The target is a protein with an HxlR-type helix-turn-helix domain, a fold associated with DNA binding.

Target sequence: MSKNISLEICPIARSLSVLGDAWSMLILRDAHAGFTRFDQFRKSLGIAPTMLTKRLSALVDEGLLEKRQYSEHPPREEYVLTQAGKDFLPVLFVIGAWGRKHKPFENPEKMPIFLDAEQGTEIIPIVIDQVTGAEIGSRTIHQKAE

Starting binder, a miniprotein of 80 residues: SKFSQEYLQEVFDKFMEEYGEYLDEFLDDEDFAFNSLLEFLEENPEYLPSDDEEDNFEFYDELFEVQLDYLEEKRKERQQ

Computed backbone of the complex, before any changes:
Amino acid sequence: MSKNISLEICPIARSLSVLGDAWSMLILRDAHAGFTRFDQFRKSLGIAPTMLTKRLSALVDEGLLEKRQYSEHPPREEYVLTQAGKDFLPVLFVIGAWGRKHKPFENPEKMPIFLDAEQGTEIIPIVIDQVTGAEIGSRTIHQKAE
Amino acid sequence: SKFSQEYLQEVFDKFMEEYGEYLDEFLDDEDFAFNSLLEFLEENPEYLPSDDEEDNFEFYDELFEVQLDYLEEKRKERQQ
Repeated sequence: MSKNISLEICPIARSLSVLGDAWSMLILRDAHAGFTRFDQFRKSLGIAPTMLTKRLSALVDEGLLEKRQYSEHPPREEYVLTQAGKDFLPVLFVIGAWGRKHKPFENPEKMPIFLDAEQGTEIIPIVIDQVTGAEIGSRTIHQKAE
Repeated sequence: SKFSQEYLQEVFDKFMEEYGEYLDEFLDDEDFAFNSLLEFLEENPEYLPSDDEEDNFEFYDELFEVQLDYLEEKRKERQQ
């Protein structure tokens, strides 16, 4: 029998406490696209206002966004990425790549393509083990013994 | 719509009687506008269709649509 890892200590399970709903990753996607205002997120996502309020508040409480005043007269606030929120960008690319492969839109040519700004080439993510240089999944993986 | 438009308008009119001094802020900050509406309803629970908070989310969202329509009309007036 494989040994169960407690959900309390599992980093995937812990991440789902803030990212496991239908909207939080999409809000982070839009934040990485430069959206900062409640109305921008609402119009982009078609999300109900009560749900958007809840999700933005949770992302602030969990330290992925922070509220910042960007105008004094009149006072206006925006939601900006923290460093933890910025660190999520590669995760968005990897889940997007998985979705493109396994959940494609019926017209695949309409799906968005993201380019490296300097080279103009399409960004295609792979996930590499830092030590071996090998793509994760290409080599045998064992869980560390206790 | 799940709720009477006339009732939604009545509640919104009551909200503006109390919160009308913040119109300029509402025009420029939709987050503040919505949270003010929620604060008003929290202070005046007799307007809510249910004692169960989760049963009221659709009411909040529909009342907010009334607010958004009002704010759009006021933005047009400000442009003229």

The site on the target spans helical residues (Phe38, Asp39, Arg42, Lys43, Pro49, Thr50, Thr53), strand residues (Arg76, Glu77, Tyr79) and loop residues (Ala48, His73, Pro74, Pro75). The binder meets it with its second and third helices and the loop leading into the second. All structures and effects described here are computed, and none rests on a binding measurement. Every substitution is in the binder, and each candidate is compared with the baseline, the best design up to that point.

The first candidate has glutamate in place of Asp55 and isoleucine in place of Tyr60, both in the third helix. Asp55 has no lasting target contact, while Tyr60 rests against the target's Thr50. The result is a predicted gain, and both substitutions enter the baseline. Glu55 also lacks a steady partner, Ile60 stays on Thr50, and the binder's Phe64 now reaches target Phe38. A smaller side chain at 60 may let the helix settle better, though neither substitution is tested alone.

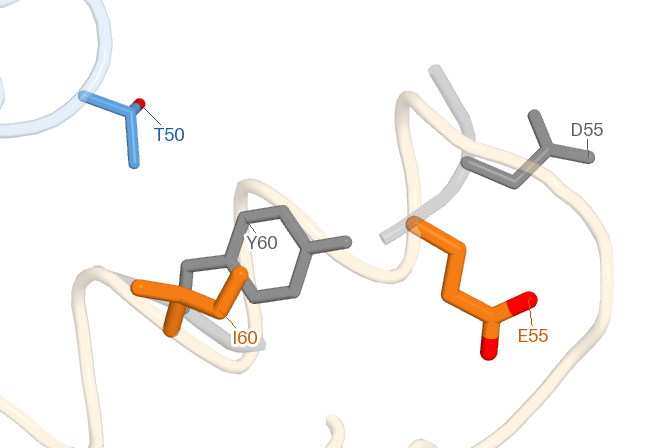
Isoleucine in place of Tyr60 and glutamate in place of Asp55, with target Thr50; old side chains are gray, new ones orange and target residues blue. Only one of the repeated predictions is pictured each time, with dashes for its possible hydrogen bonds; the text follows the consensus of the predictions, so the two can differ.

Next comes alanine in place of Phe57, a third-helix residue that touches target Lys54 in the starting design and Thr50 in the baseline. This is predicted to be advantageous and is carried forward. Alanine still reaches Thr50, which suggests that the ring is more bulk than this spot needs.

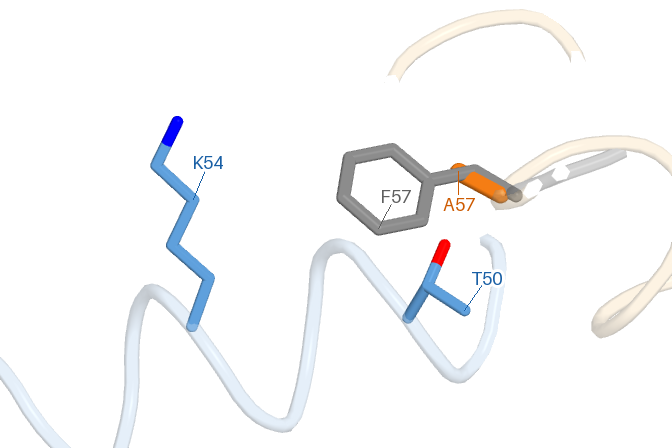
Alanine in place of Phe57, with target Thr50 and Lys54.

Valine in place of Glu30 is paired with leucine in place of Ala57. Glu30, in the second helix, lies against the target's Phe38, Asp39 and Arg42 and forms a salt bridge with the arginine; Ala57 touches target Thr50. The predicted effect is negative, so the baseline stands. Val30 retains only Asp39, while Leu57 stays on Thr50. The missing charge pair is a plausible cause, but renewed bulk at 57 may contribute.

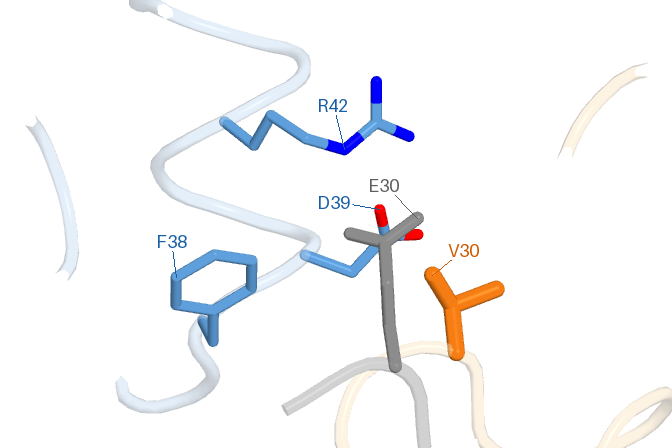
Valine in place of Glu30, with target Phe38, Asp39 and Arg42.

Another candidate puts leucine in place of Asp31, a second-helix residue that contacts target Phe38 and hydrogen-bonds to target Tyr79. A predicted gain follows, and Leu31 joins the baseline. The hydrogen bond is gone, but the Phe38 contact remains. Leucine may suit that aromatic ring better than a short carboxylate, which is costly to take out of water.

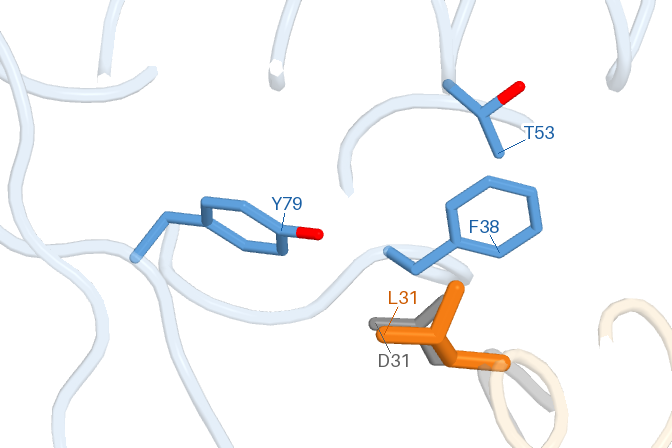
Leucine in place of Asp31, with target Phe38, Thr53 and Tyr79.

In the binder's loop, glutamate in place of Asp28 lengthens a side chain that leans on target Arg76 and forms a salt bridge with it. The substitution is predicted to be tolerated, with no clear benefit, and is not kept. Glu28 makes the same contacts, so the flexible arginine seems to accommodate either length of acid.

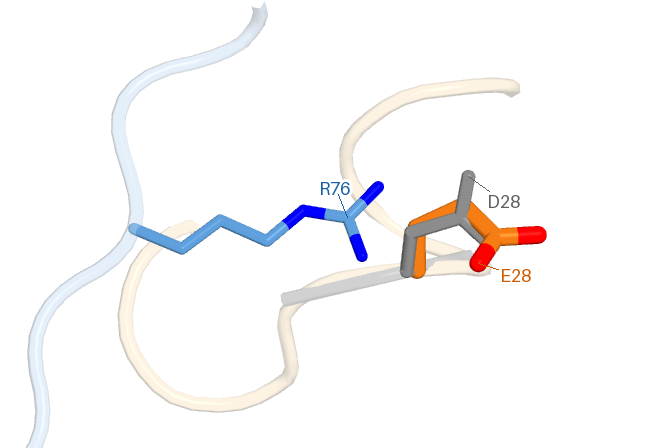
Glutamate in place of Asp28, with target Arg76.

Serine in place of Glu30 comes with glutamine in place of Ile60. The glutamate contacts target Phe38, Asp39 and Arg42, and the isoleucine sits on target Thr50. The pair brings a large predicted loss and is set aside. Ser30 hydrogen-bonds to Asp39 but offers no salt bridge to Arg42, and Gln60 only grazes Thr50. Both helices give up contacts, and the cost may come from either or both.

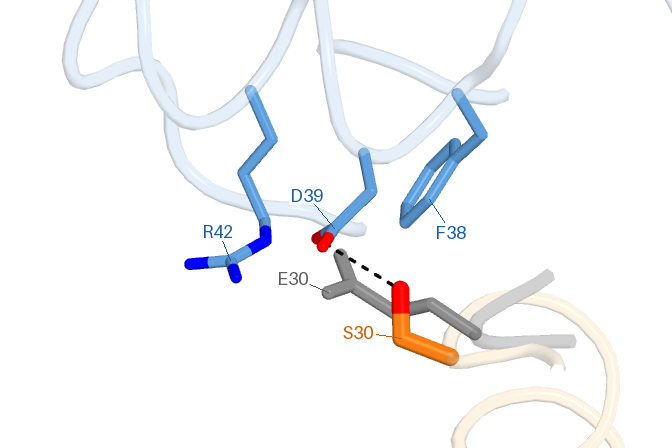
Serine in place of Glu30, with target Phe38, Asp39 and Arg42.

The next candidate has valine in place of Asp61. This third-helix aspartate fits against the target's Pro49 and Thr50, hydrogen-bonding to both the backbone and the side chain of the threonine. Valine is predicted to be severely damaging and is rejected. The binder can no longer be placed on the target with confidence. A likely explanation is that the carboxylate satisfies an exposed backbone amide and a hydroxyl near the start of a target helix, which a hydrocarbon side chain cannot do.

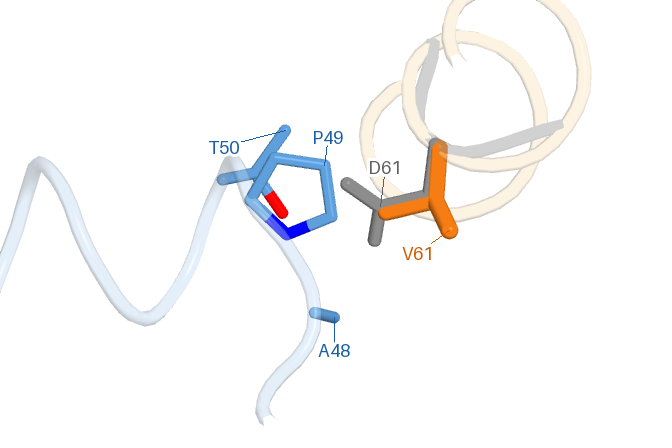
Valine in place of Asp61, laid onto the earlier design's pose, with target Ala48, Pro49 and Thr50.

Glutamine in place of Phe34 alters a second-helix residue whose ring covers target Pro49, Thr50 and Thr53. The predicted effect is strongly negative, and phenylalanine stays. No reliable bound arrangement emerges. Presumably a flexible, polar amide cannot replace the broad nonpolar face that lies over the proline and threonines.

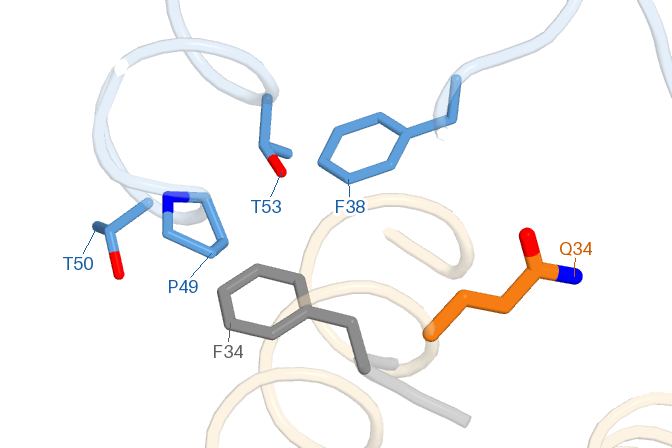
Glutamine in place of Phe34, with target Phe38, Pro49, Thr50 and Thr53.

Alanine in place of Asp29 is combined with glutamate in place of Leu31. Asp29, in the loop, only brushes target Pro75 and Arg76, while Leu31 contacts target Phe38. Together they give a predicted gain and become part of the baseline. Ala29 settles against Arg76, and Glu31 keeps Phe38 while touching and hydrogen-bonding to target Tyr79. Elsewhere, the binder's Phe26 picks up target His73 and Pro74, its Phe32 picks up Pro74, and its Phe34 leaves target Thr53. Glutamate may unite some of leucine's nonpolar reach with aspartate's hydrogen bond, and alanine may let the loop approach more closely, but their shares cannot be separated.

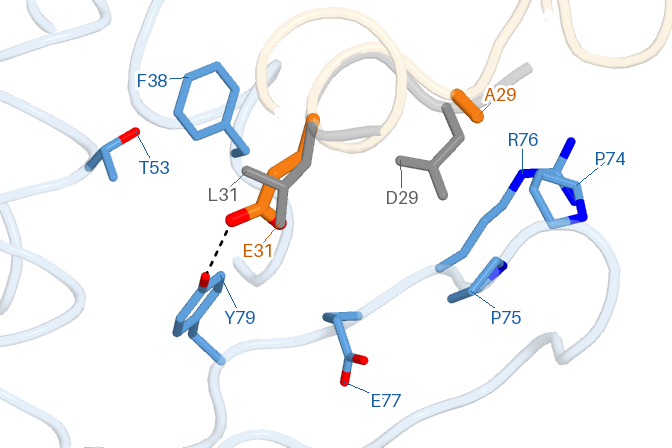
Glutamate in place of Leu31 and alanine in place of Asp29, with target Phe38, Thr53, Pro74 to Glu77, and Tyr79.

Isoleucine in place of Ala29 accompanies arginine in place of Phe34. Ala29 touches target Arg76, and Phe34 now lies against target Phe38, Pro49 and Thr50. The predicted loss is large, and neither is kept. The binder's position on the target becomes uncertain. A charge in this largely nonpolar patch is the likelier cause, given the earlier result with glutamine at 34, although isoleucine could also crowd the loop.

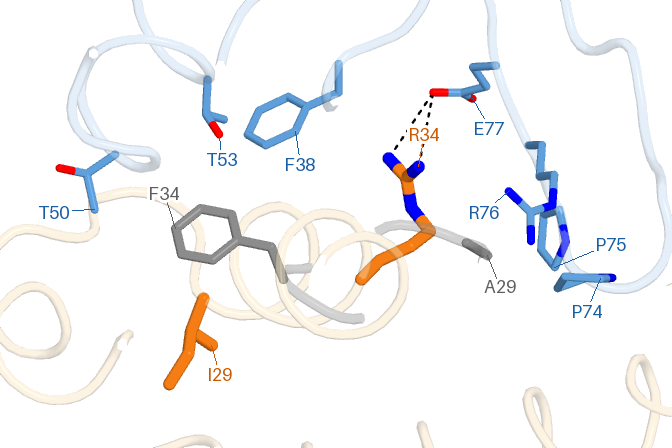
Arginine in place of Phe34 and isoleucine in place of Ala29, with target Phe38, Thr50, Thr53 and Pro74 to Glu77.

With isoleucine in place of Phe26, the loop exchanges the ring that meets target His73 and Pro74 for a branched side chain. The predicted effect is about neutral, leaving the baseline as it is. Ile26 moves to target Pro75. The binder's Phe32 trades Pro74 for target Glu77, and its Glu31 comes near that same acid. Its Ala29 and Phe34 lose target Arg76 and Phe38, respectively. This edge of the interface appears to allow more than one arrangement of similar merit.

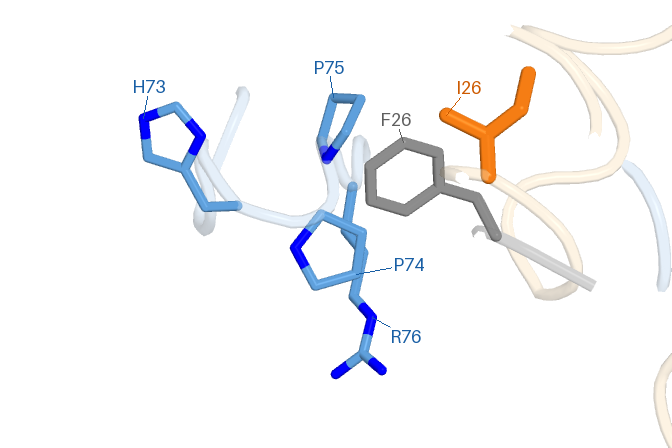
Isoleucine in place of Phe26, with target His73, Pro74, Pro75 and Arg76.

Two aromatic residues come next: tryptophan in place of Glu30 and tyrosine in place of Ala57. Glu30 pairs with target Arg42 beside Phe38 and Asp39, and Ala57 meets target Thr50. The combination is predicted to be highly damaging and is dropped. Trp30 lies along target Asp39, Arg42 and Lys43 without a salt bridge, and Tyr57 stays on Thr50. The binder's Phe26 leaves target His73 and Pro74, while its Glu25 reaches Pro74. Aromatic surface may be a poor replacement for charge at 30, and a ring at 57 runs against the earlier preference for alanine.

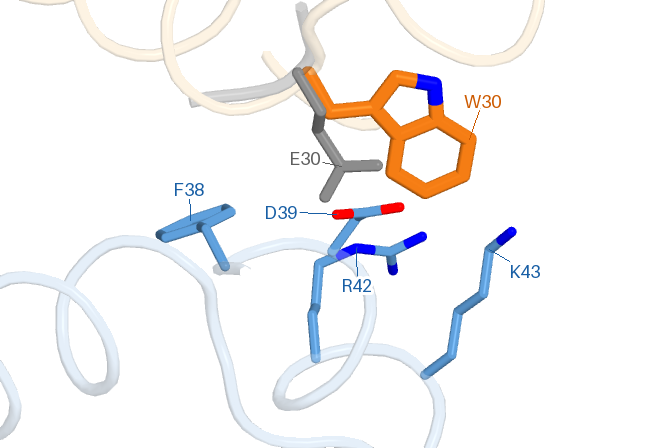
Tryptophan in place of Glu30, with target Phe38, Asp39, Arg42 and Lys43.

Phenylalanine in place of Glu31 changes the residue that lies against target Phe38 and Tyr79 and hydrogen-bonds to the tyrosine. A large predicted loss results, so glutamate remains. Phe31 touches target Phe38 and Glu77 but not Tyr79, and the binder's Phe26 and Ala29 lose their target contacts. Since leucine outranks aspartate here without any hydrogen bond, that bond alone is unlikely to explain the result. The rigid ring may also be too bulky and displace the neighboring loop.

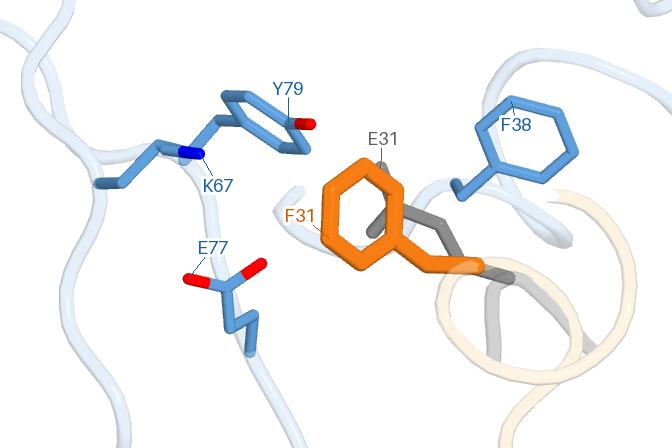
Phenylalanine in place of Glu31, with target Phe38, Lys67, Glu77 and Tyr79.

Tyrosine in place of Phe26 adds a hydroxyl to the ring resting on target His73 and Pro74. It is predicted to be tolerated, ranking about level with the baseline, and is not adopted. Tyr26 has the same partners, and the hydroxyl apparently neither helps nor gets in the way.

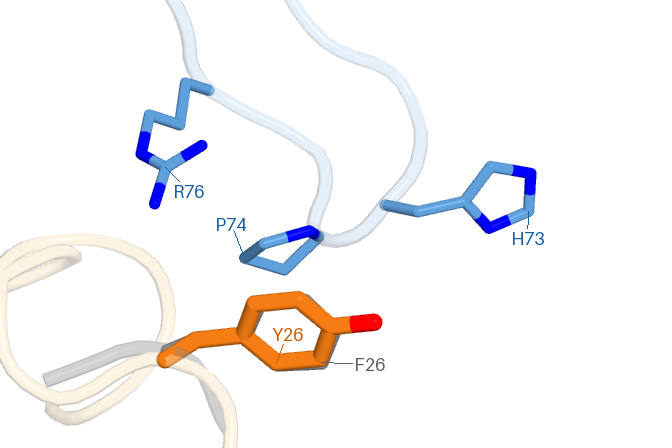
Tyrosine in place of Phe26, with target His73, Pro74 and Arg76.

On the third helix, arginine in place of Ala57 is joined by histidine in place of Asp61. Both old residues touch target Thr50, and the aspartate also hydrogen-bonds to it and contacts target Pro49. The predicted effect is sharply negative, and the baseline holds. Arg57 scarcely reaches Thr50, while His61 lies on target Ala48 and Pro49 without the hydrogen bonds. The shifts spread further: among them, the binder's Glu30 no longer lies against target Arg42, its Phe26 loses its contacts, and its Asp28 gains a backbone hydrogen bond with target Arg76. Losing the bonds to Thr50 probably matters, though the long arginine may add to the cost.

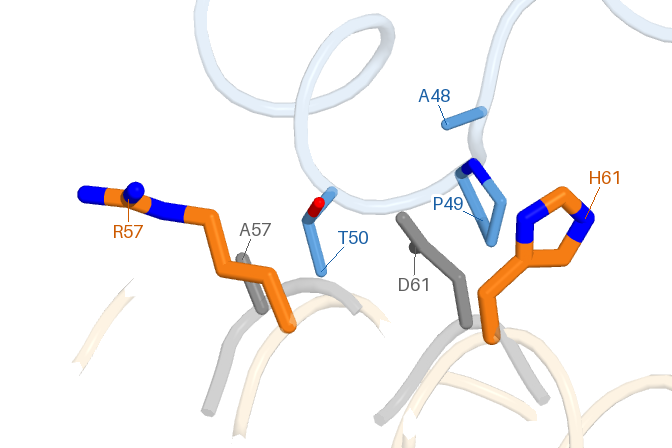
Histidine in place of Asp61 and arginine in place of Ala57, with target Ala48, Pro49 and Thr50.

Another candidate carries leucine in place of Phe26 and tyrosine in place of Phe34. Phe26 contacts target His73 and Pro74, and Phe34 contacts target Phe38, Pro49 and Thr50. This yields a predicted loss and is not carried forward. Leu26 has no lasting partner, the binder's Glu25 reaches Pro74, and Tyr34 keeps the phenylalanine's contacts. The cost could lie in the detached residue at 26 or in a partly buried hydroxyl at 34; the contacts do not settle which.

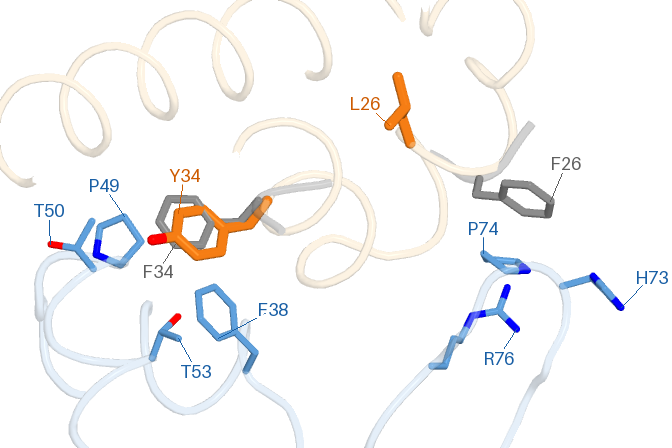
Tyrosine in place of Phe34 and leucine in place of Phe26, with target Phe38, Pro49, Thr50, Thr53, His73, Pro74 and Arg76.

Glutamine in place of Asp28 and threonine in place of Asp61 exchange two acids for neutral polar residues. Asp28 forms the salt bridge to target Arg76, and Asp61 makes the hydrogen bonds to target Thr50. The pair is predicted to be damaging, and both aspartates stay. Gln28 hydrogen-bonds to Arg76 and touches target Pro74, while Thr61 contacts only target Pro49. The binder's loop also shifts, with Glu25 and Ala29 meeting Pro74 and Phe26 letting go. Threonine's hydroxyl does not appear to reproduce the carboxylate's role, and the lost charge at 28 may count too.

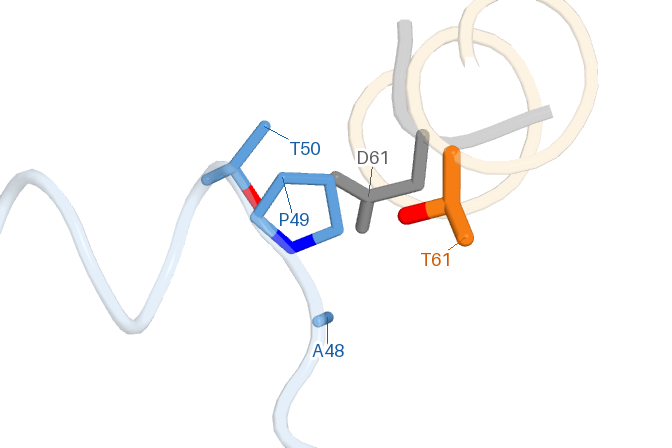
Threonine in place of Asp61, with target Ala48, Pro49 and Thr50.

Phenylalanine in place of Glu31 returns, now with isoleucine in place of Phe64. Glu31 engages target Phe38 and Tyr79, and Phe64, on the third helix, lies against target Arg42 and Pro49. The candidate shows a large predicted loss and is discarded. It has no dependable placement on the target. Phenylalanine at 31 is already very costly alone, so little can be inferred about isoleucine at 64.

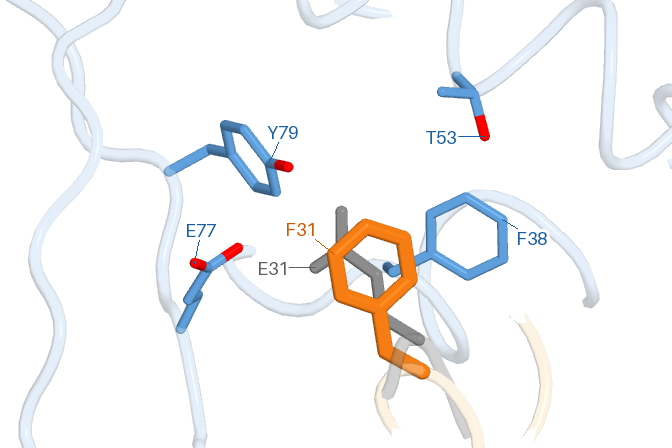
Phenylalanine in place of Glu31, with target Phe38, Thr53, Glu77 and Tyr79.

Glutamine in place of Ala57 is paired with isoleucine in place of Asp61. Ala57 touches target Thr50, and Asp61 hydrogen-bonds to that threonine while also contacting target Pro49. The predicted effect is strongly negative, and the baseline is unchanged. No bound position can be assigned with confidence. As with valine, a branched hydrocarbon at 61 cannot accept hydrogen bonds, which is the likely reason, although a contribution from Gln57 is not excluded.

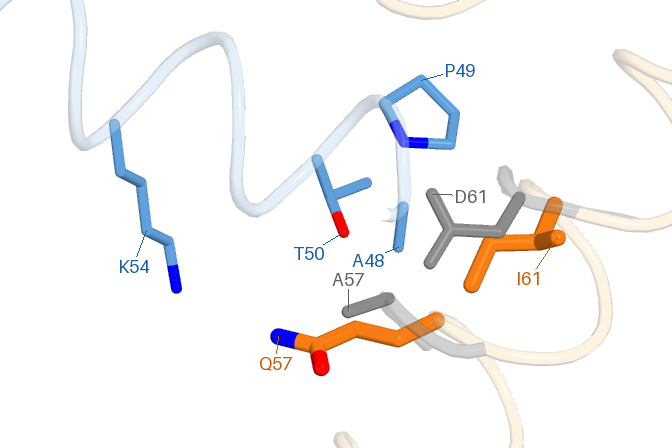
Isoleucine in place of Asp61 and glutamine in place of Ala57, with target Ala48, Pro49, Thr50 and Lys54.

The best design overall has alanine in place of Asp29, glutamate in place of Asp31, glutamate in place of Asp55, alanine in place of Phe57 and isoleucine in place of Tyr60. It shows a large predicted gain over the start, and its interface is modelled with confidence.

Its sequence: SKFSQEYLQEVFDKFMEEYGEYLDEFLDAEEFAFNSLLEFLEENPEYLPSDDEEENAEFIDELFEVQLDYLEEKRKERQQ

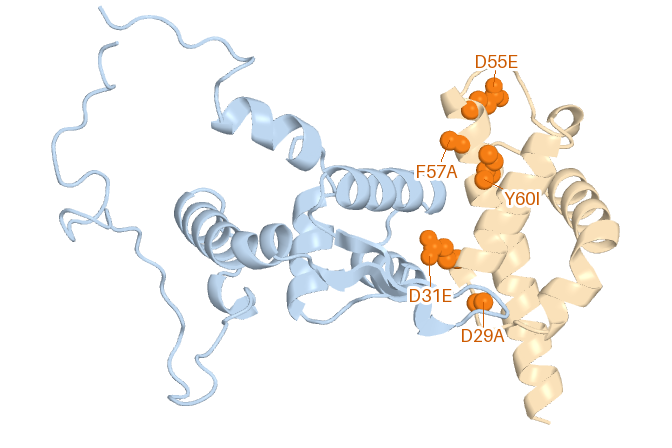
The whole final complex, with the target pale blue, the binder pale orange and the side chains that differ from the start as orange spheres.

The predictions favor a binder with a nonpolar center and well-placed acids around it. At the center, the binder's Phe34 covers target Phe38, Pro49 and Thr50. Its Phe64 lies on target Arg42 and Pro49 and its Leu68 on Arg42, though neither is tested alone. Among the acids, aspartate at 61 has the firmest support, hydrogen-bonding to the backbone and hydroxyl of target Thr50. Glutamate is favored at 30, where it pairs with target Arg42, and at 31, where it spans target Phe38 and Tyr79, although both preferences rest largely on paired substitutions. At 28, either acid serves target Arg76.

Around these positions, the predictions lean toward modest nonpolar side chains: alanine at 57 and, less certainly, isoleucine at 60 beside target Thr50 and alanine at 29 beside target Arg76. Binder position 26 is more permissive, accepting phenylalanine, tyrosine or isoleucine about equally. The predictions argue against a polar or charged replacement for the ring at 34, an aromatic ring at 31, bulk at 57, and giving up the carboxylate at 30 or 61.